# Side-chain chemistry at a nanobody interface with IalB

An arginine, projecting from a strand beside a patch of aliphatic side chains, was the most distinctive residue of the site studied on invasion protein IalB from Bradyrhizobium. The binder was a 112-residue nanobody. All structures and binding outcomes described here were predicted by computation, and none was measured.

Target sequence: MMRENNAGGYMRANQVSVLAMMLFAGTVCAHAKDERQIVGSWIVSNNEDRFGKGGTFVAAVLDQNGGTALAVRCIEKDLSIAVIDSSQDPKPLKVGTAYVVKMRTDKEPIMTTAGKAIGDRLIQFDTQADMVRTIRKGRETAIRLENDNGVSRTLIFPTKGNMKALARVADECNLD

Starting nanobody: EVQLVESGGGLVQAGGSLRLSCVASGISVRNAFMAWYRQPPGNERDWVATILGDRINYADSVKGRFTVSRDNAKNTLYLQMNSLEPEDTATYYCWDILEDIWGQGTLVTVSS

Computed backbone of the complex, before any changes:
């Protein structure tokens, strides 16, 4: 994996000697760049780890209203689901706030887990592989977040393109 | 590393227009997952708009008056603000959601 410094480009001056001798390799392995890609409803950001720790693979999708994102991540082989709230709270989240998370993809059974605020706008779920497998197979995922005061909100995520968008997460975090 | 620099703020009369710019580096705005926020004086930051690729969503308070666009060659995200009202007075920020990086902000003042 080469360090990426130029969007859309395949070559930089310092890479020419190796790449030129790999002449005519075309589109092969030297192309793992830190570029973001749109896949259906998802934005995908895949960053290989050249030192073998497992890299960072993220796919994110906006809710119907456009102010909140659902992210599915494989970071150094650790699978997680998080909600990133870009719109709703005029105040930052208090780190450590606990949530009950209910998830329903299409007409599948409701799955329940815990969540915790781990940043000003980030709520991370206690994530099981079956949650991600379920998201991958569906067309729409609803997330309900309920804090310990009983206040709740429901977010609806249309997930067109999810099989392809989550392929690297599934592969790198061993979901298949 | 992602860096964002806003510009284009200033003083404008009510009913007027301004275009704000957010110049990005470290990411391409072609595949942006970014937002515009604003912070009125003495208040919390309010969401204005979010862009994910070609999808753009607006807060109800700005729909029909504000438009997000981009120039891929300049790697710049724009916020075109029309029919400005004094309530639009704020410091405007762009935000890269995936990296959690904010620009420094640009002040817009709308006089009556």
């Amino acid at each position: 994996m080469m360090r990426e410094n130029n969007a859309g480009g395949y070559m930089r001056a310092n890479q020419v000697s190796v790449l030129a001798m790999m002449l005519f390799a075309g589109t092969v392995c030297a192309h793992a760049k830190d570029e973001r890609q749109i896949v259906g409803s998802w934005i995908v950001s895949n960053n290989e780890d050249r030192f073998g720790k497992g890299g960072t693979f993220v796919a994110a999708v906006l809710d119907q209203n456009g102010g909140t994102a659902l992210a599915v991540r494989c970071i150094e082989k650790d699978l997680s689901i998080a909600v990133i709230d870009s719109s709703q709270d005029p105040k930052p989240l208090k780190v450590g706030t606990a949530y009950v998370v209910k998830m329903r993809t299409d007409k599948e059974p409701i799955m329940t887990t815990a969540g915790k605020a781990i940043g000003d706008r980030l709520i991370q779920f206690d994530t099981q592989a079956d949650m991600v497998r379920t998201i991958r197979k569906g067309r729409e995922t609803a997330i309900r977040l309920e804090n310990d005061n009983g206040v709740s909100r429901t977010l609806i995520f249309p997930t067109k393109g999810n099989m392809k968008a989550l392929a690297r997460v599934a592969d790198e975090c061993n979901l298949d | 590393e992602v860096q964002l620099v806003e510009s284009g703020g200033g003083l404008v009369q009510a009913g007027g227009s301004l275009r704000l710019s957010c110049v990005a580096s470290g990411i391409s705005v072609r595949n942006a997952f970014m937002a515009w926020y604003r912070q009125p004086p003495g208040n919390e930051r309010d969401w204005v708009a979010t862009i994910l690729g070609d999808r753009i969503n607006y807060a109800d308070s700005v729909k029909g008056r504000f438009t997000v666009s981009r120039d891929n060659a300049k790697n710049t995200l724009y916020l075109q603000m029309n029919s400005l009202e004094p309530e639009d007075t704020a410091t405007y920020y762009c935000w890269d959601i995936l990296e959690d990086i904010w620009g420094q902000g640009t002040l817009v003042t709308v006089s009556s």

Residues are numbered sequentially along each chain, without an antibody numbering scheme. Each mutant was made from, and compared with, the best design up to that point, termed the reference.

In the starting model, the nanobody's I27, N31, D96 and L98 gathered around the arginine, target R36. Its F33 and L52 covered target I43 and L62, while W95 and I97 rested on target I84.

## CDR1 and CDR2 at the edges of the site

The first mutant was N31→V/N57→F. In CDR1, N31 had hydrogen-bonded to the backbone of target R36 and lain against R36 and I38, while N57 in CDR2 had touched target G66. The pair was predicted to help binding and became the reference. In a shifted pose, V31 only grazed target R36 and I43, whereas F57 spread across L62, N65 and G66. The ring's broader footprint may have outweighed the lost hydrogen bond, although neither substitution was tested alone.

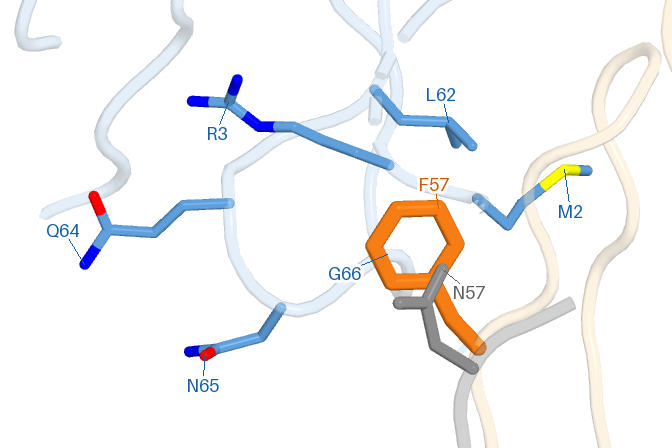
N57→F near target L62, Q64, N65 and G66, with the old side chain in gray, the new one in orange and target residues in blue. Throughout, dashed lines are the polar contacts of just the one model drawn; some don't hold up in repeat predictions, and the text doesn't count them.

R55→W replaced a CDR2 arginine that, in the reference, hydrogen-bonded to the backbone of target S41. The mutant appeared in the model to bind far less strongly, and it could not be placed reliably. A rigid indole probably could not reproduce the reach of arginine toward this loop.

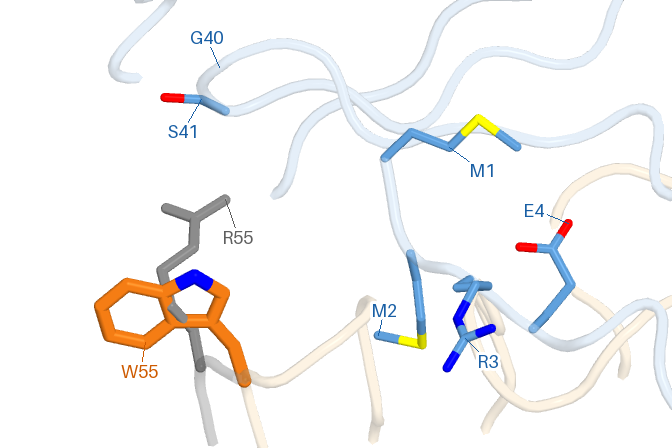
R55→W near target G40, S41 and the N-terminal residues.

M34→V shortened a CDR1 residue that made no consistent contact with the target. It had essentially no effect on predicted binding and was not retained. The pose moved, but valine also stayed clear of the target, suggesting that this position had little direct role.

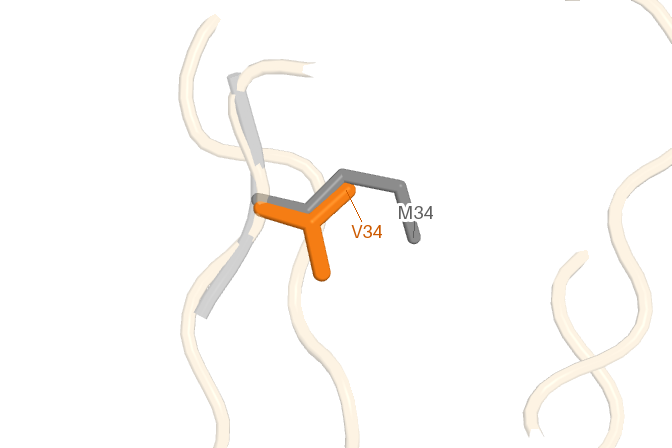
M34→V, with the old binder laid onto the new pose and no target residue close enough to draw.

Next came I56→Y, at a CDR2 position that likewise lacked a steady contact. It was predicted to hurt binding. Tyrosine found no lasting partner, and framework E44 lost its contact with target P92. The contacts offered no clear explanation for this distant effect.

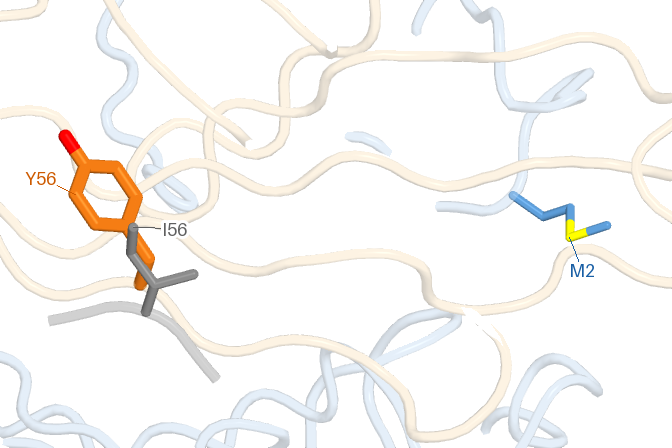
I56→Y near target M2.

## The arginine and the hydrophobic patch

D96→Q removed the CDR3 carboxylate that formed a salt bridge with target R36. This mutant seemed, by prediction, to bind less strongly than the reference, and its pose was uncertain. Glutamine can hydrogen-bond but is neutral, so the result suggested that the negative charge mattered.

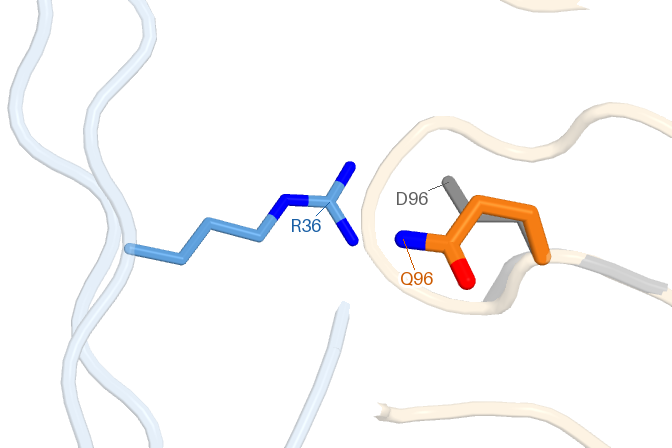
D96→Q and target R36, with the mutant laid onto the earlier design's pose.

F33→R exchanged the CDR1 ring that lay over target I43, A60, L62 and A69. The substitution greatly weakened predicted binding and left no dependable pose. Burying a charge on this nonpolar patch would probably cost hydration without supplying a compensating partner.

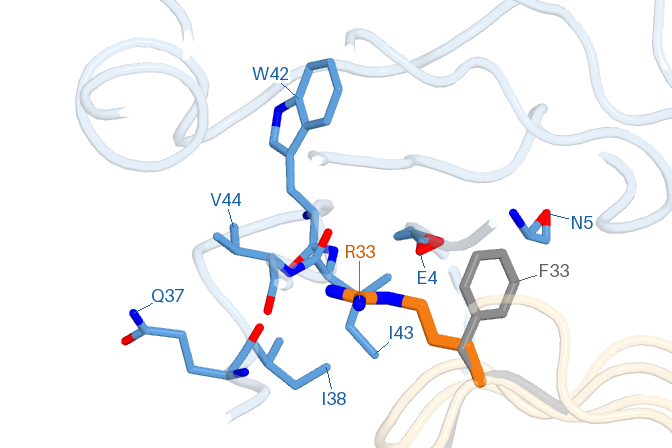
F33→R near target I38, W42 and I43, with the mutant laid onto the earlier design's pose.

S28→D/A32→S/M34→V concerned more peripheral CDR1 residues: A32 brushed target I43, while S28 and M34 had no regular partners. The combination was computed to hurt binding. None of the new side chains engaged the target steadily, and in the shifted pose framework W47 left target G67. Since M34→V alone had been neutral, suspicion fell on the other substitutions, which could not be separated.

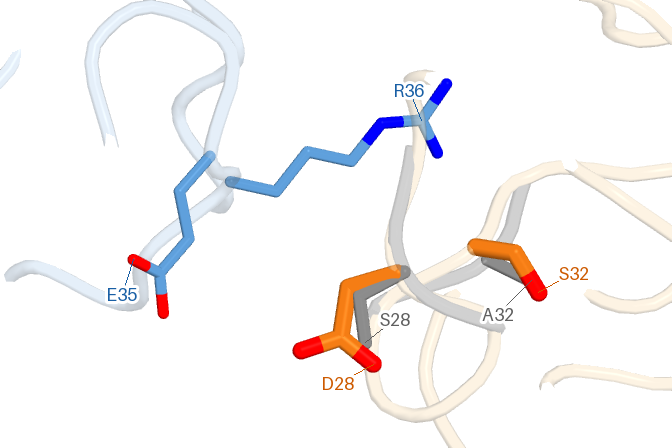
S28→D and A32→S near target E35 and R36, with the old binder laid onto the new pose.

F57→Q/E99→V removed both the ring covering target L62, N65 and G66 and a CDR3 glutamate that paired with target R36, albeit close to the like-charged target D34. The model indicated weaker binding than for the reference. Q57 merely skimmed target G67, and V99 made no steady contact. As the pose shifted, nanobody T50 lost its hydrogen bond to the target G66 backbone, and nanobody L98 moved from target I43 to V58. The loss of either the ring or the salt bridge could have been responsible.

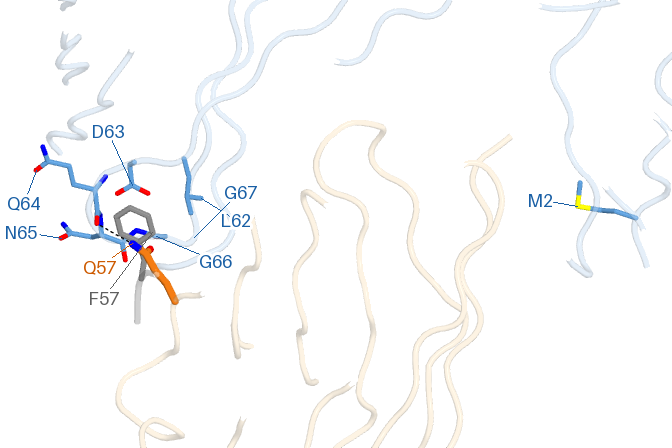
F57→Q beside the target segment from L62 to G67.

F33→V/D54→F/D96→W altered the ring on the hydrophobic patch, a CDR2 aspartate without steady contacts, and the aspartate paired with target R36. Together they sharply weakened predicted binding, and no trustworthy pose emerged. Removing the charge at 96 had already proved unfavorable, and valine may have been too short for the patch, but the individual costs were unresolved.

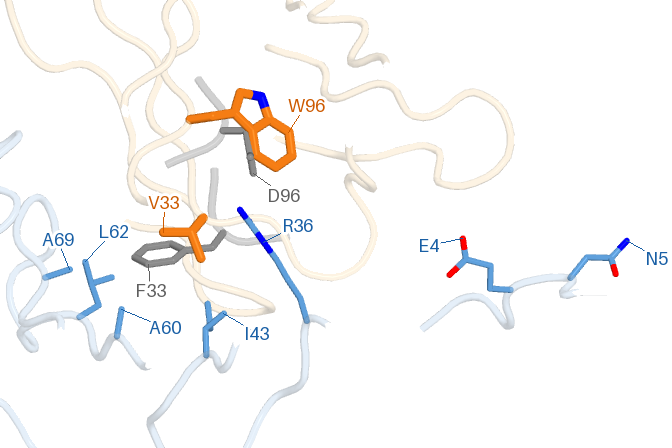
F33→V and D96→W near target R36, I43, A60, L62 and A69.

F33→S then addressed the contact with target I43, A60, L62 and A69 on its own. It was expected to hurt binding, and the mutant had no well-defined placement. Like arginine, serine probably suited the nonpolar surface poorly, and it was also too small to cover it.

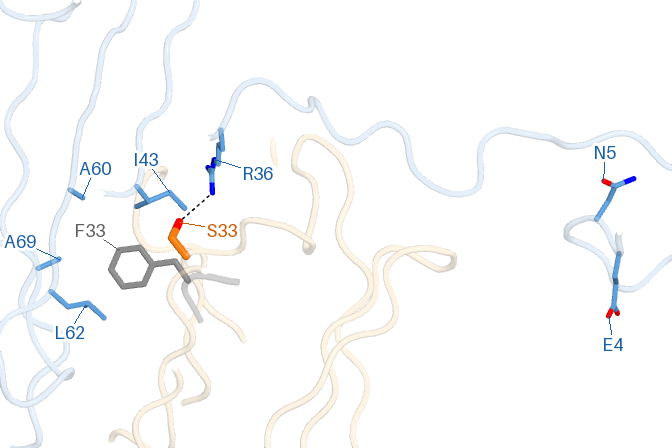
F33→S near target I43, A60, L62 and A69.

A32→S/F33→L/M34→V changed the same ring together with its neighbors, of which A32 lightly touched target I43 and M34 had no steady partner. This mutant appeared in the model to bind far more strongly and became the reference. L33 kept target I43 and L62 but no longer reached A60 or A69, S32 grazed R36 and I43, and V34 remained out of contact. The pose shifted, and framework E44 left target K91.

The substitutions at 32 and 34 had also appeared in an unfavorable mutant, making leucine the likeliest contributor, though it was never isolated. It may have preserved hydrophobic cover while allowing a better fit than the rigid ring.

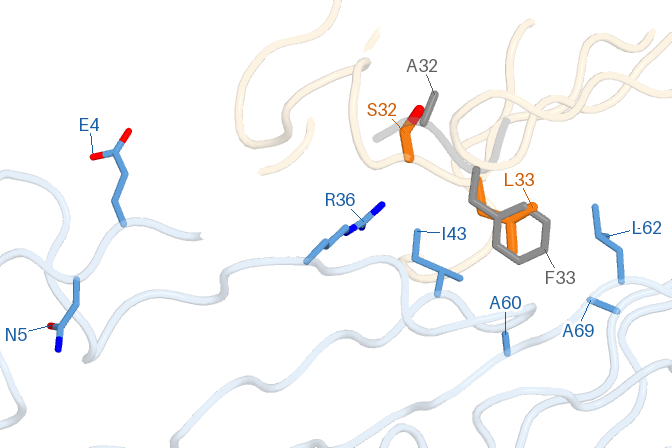
F33→L and A32→S near target R36, I43, A60, L62 and A69.

## CDR2 and the target loops

In V31→I/G53→S/F57→N, the outgoing V31 now lay against target R36 and Q37, G53 grazed I38, and F57 covered L62, N65 and G66. The substitutions greatly weakened predicted binding. I31 added contacts with target I38 and I43, and S53 settled against I38, but N57 retained only N65 and G66. In the shifted pose, framework E44 regained target K91, while nanobody R55 lost its bond to target S41 and framework W102 left target R121. Added bulk near I38 may have displaced the binder, or the missing ring may have been the main cost.

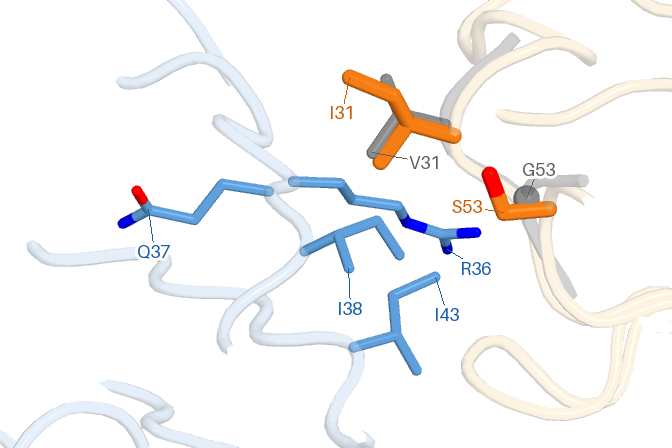
V31→I and G53→S near target R36, Q37, I38 and I43.

F57→H placed a smaller, more polar ring where phenylalanine met target L62, N65 and G66. It left predicted binding about the same, and the reference stood. Histidine kept N65 and G66 but not L62, suggesting that a flat face against the loop mattered more than reaching the leucine.

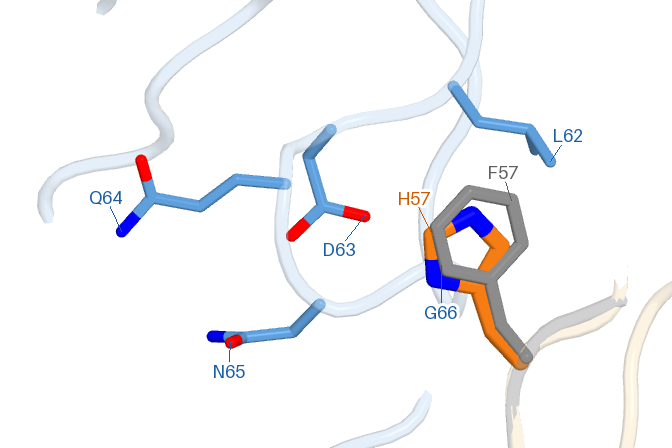
F57→H beside target L62 to G66, with the old binder laid onto the new pose.

L52→V/R55→E shortened the CDR2 leucine resting on target I43 and L62 and reversed the charge of the residue bonded to target S41. The mutant was modelled as binding far less strongly, with no reliable pose. Glutamate cannot donate a hydrogen bond to a backbone carbonyl, and valine has less reach than leucine. Either deficit could have contributed.

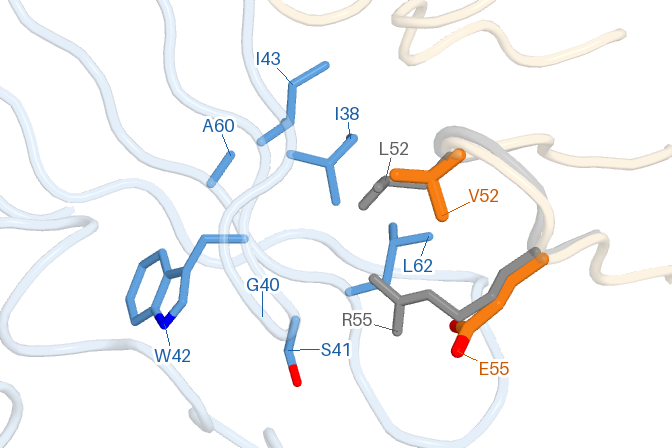
L52→V and R55→E near target S41, I43 and L62, with the mutant laid onto the earlier design's pose.

L52→I/D96→F changed that same leucine on target I43 and L62, along with the aspartate bridging to R36. The pair severely weakened predicted binding. The nanobody adopted a different pose, with I52 against target S86 and F96 lacking any steady contact. This agreed with the other losses of D96, so isoleucine could not be blamed independently.

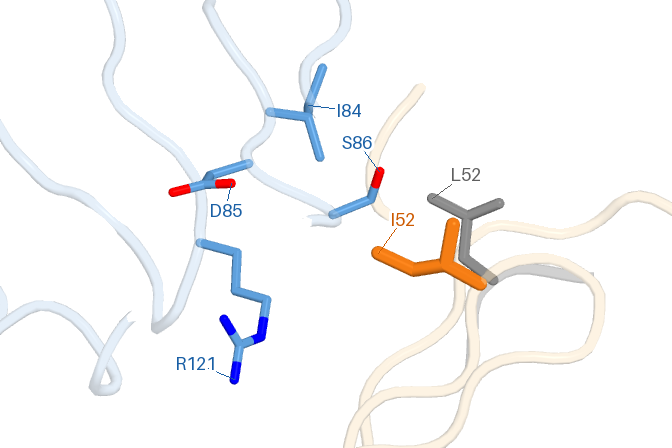
L52→I near target I84, D85, S86 and R121, with the old binder laid onto the new pose.

F57→Y added a hydroxyl to the ring lying on target L62, N65 and G66. It was predicted to help binding, and this mutant became the reference. Tyrosine kept the same partners, while a shift in pose restored the contact of framework E44 with target K91. A polar tip may have suited the loop's edge, but no new hydrogen bond was seen to explain the gain.

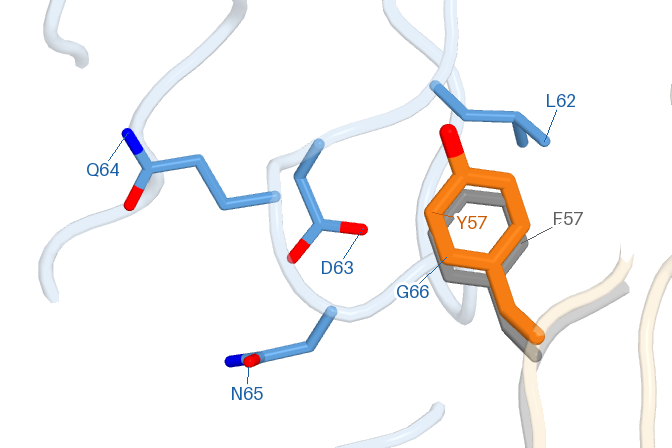
F57→Y beside target L62, D63, Q64, N65 and G66.

Y57→L substituted an aliphatic side chain for the ring on target L62, N65 and G66. By prediction, the mutant bound far less strongly and was not kept. Leucine only skimmed those residues and target D63. As the pose shifted, nanobody R55 lost target S41, framework E44 moved from target P92 to P90, and nanobody W95 picked up target S86. Hydrophobicity alone seemed insufficient, probably because a branched side chain cannot lie flat on the backbone exposed at glycine.

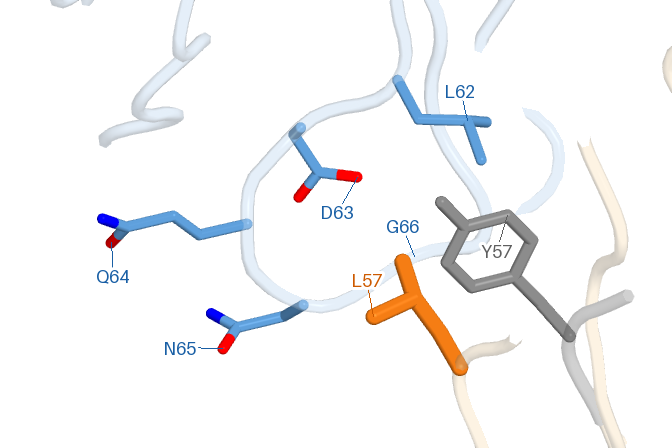
Y57→L beside target L62, D63, Q64, N65 and G66.

## The assembled interface

The best design carried N31→V/A32→S/F33→L/M34→V/N57→Y. It was predicted to bind far more strongly than the starting nanobody, through a confidently modelled interface.

Final nanobody: EVQLVESGGGLVQAGGSLRLSCVASGISVRVSLVAWYRQPPGNERDWVATILGDRIYYADSVKGRFTVSRDNAKNTLYLQMNSLEPEDTATYYCWDILEDIWGQGTLVTVSS

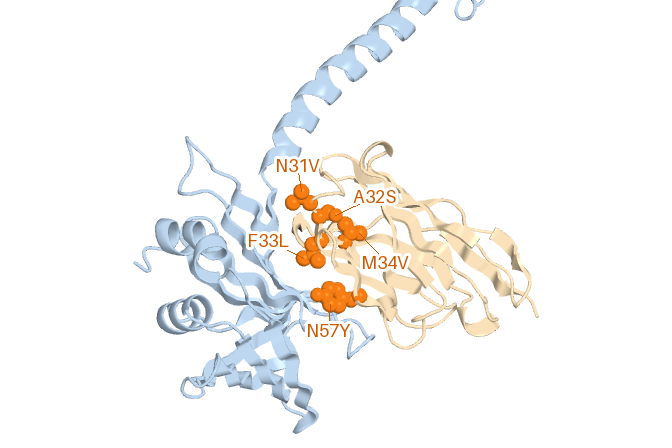
The final complex, with the target in pale blue, the binder in pale orange and side chains differing from the start as orange spheres.

Around target R36, the predictions favored negative charge within a nonpolar surround. The nanobody's D96 and E99 formed salt bridges to it, while I27, V31 and L98 lay alongside. Every mutant lacking either acid fared worse, although only D96 was replaced alone.

On target I43 and L62, the predictions favored hydrophobic side chains of moderate size, supplied by nanobody L33 and L52. At the adjoining loops, they favored an aromatic ring at binder position 57, preferably tyrosine, against target N65 and G66, and arginine at 55 reaching the target S41 backbone. The nanobody's T50 bond to target G66, and its W95 and I97 contacts with target I84, also supported the modelled interface but were never varied.

The changes to avoid, on these predictions, were a charged or small polar residue at binder position 33, loss of the acid at 96, replacement of R55, and a non-aromatic residue at 57. Tyrosine at 56 was also disfavored, despite making no steady contact with the target.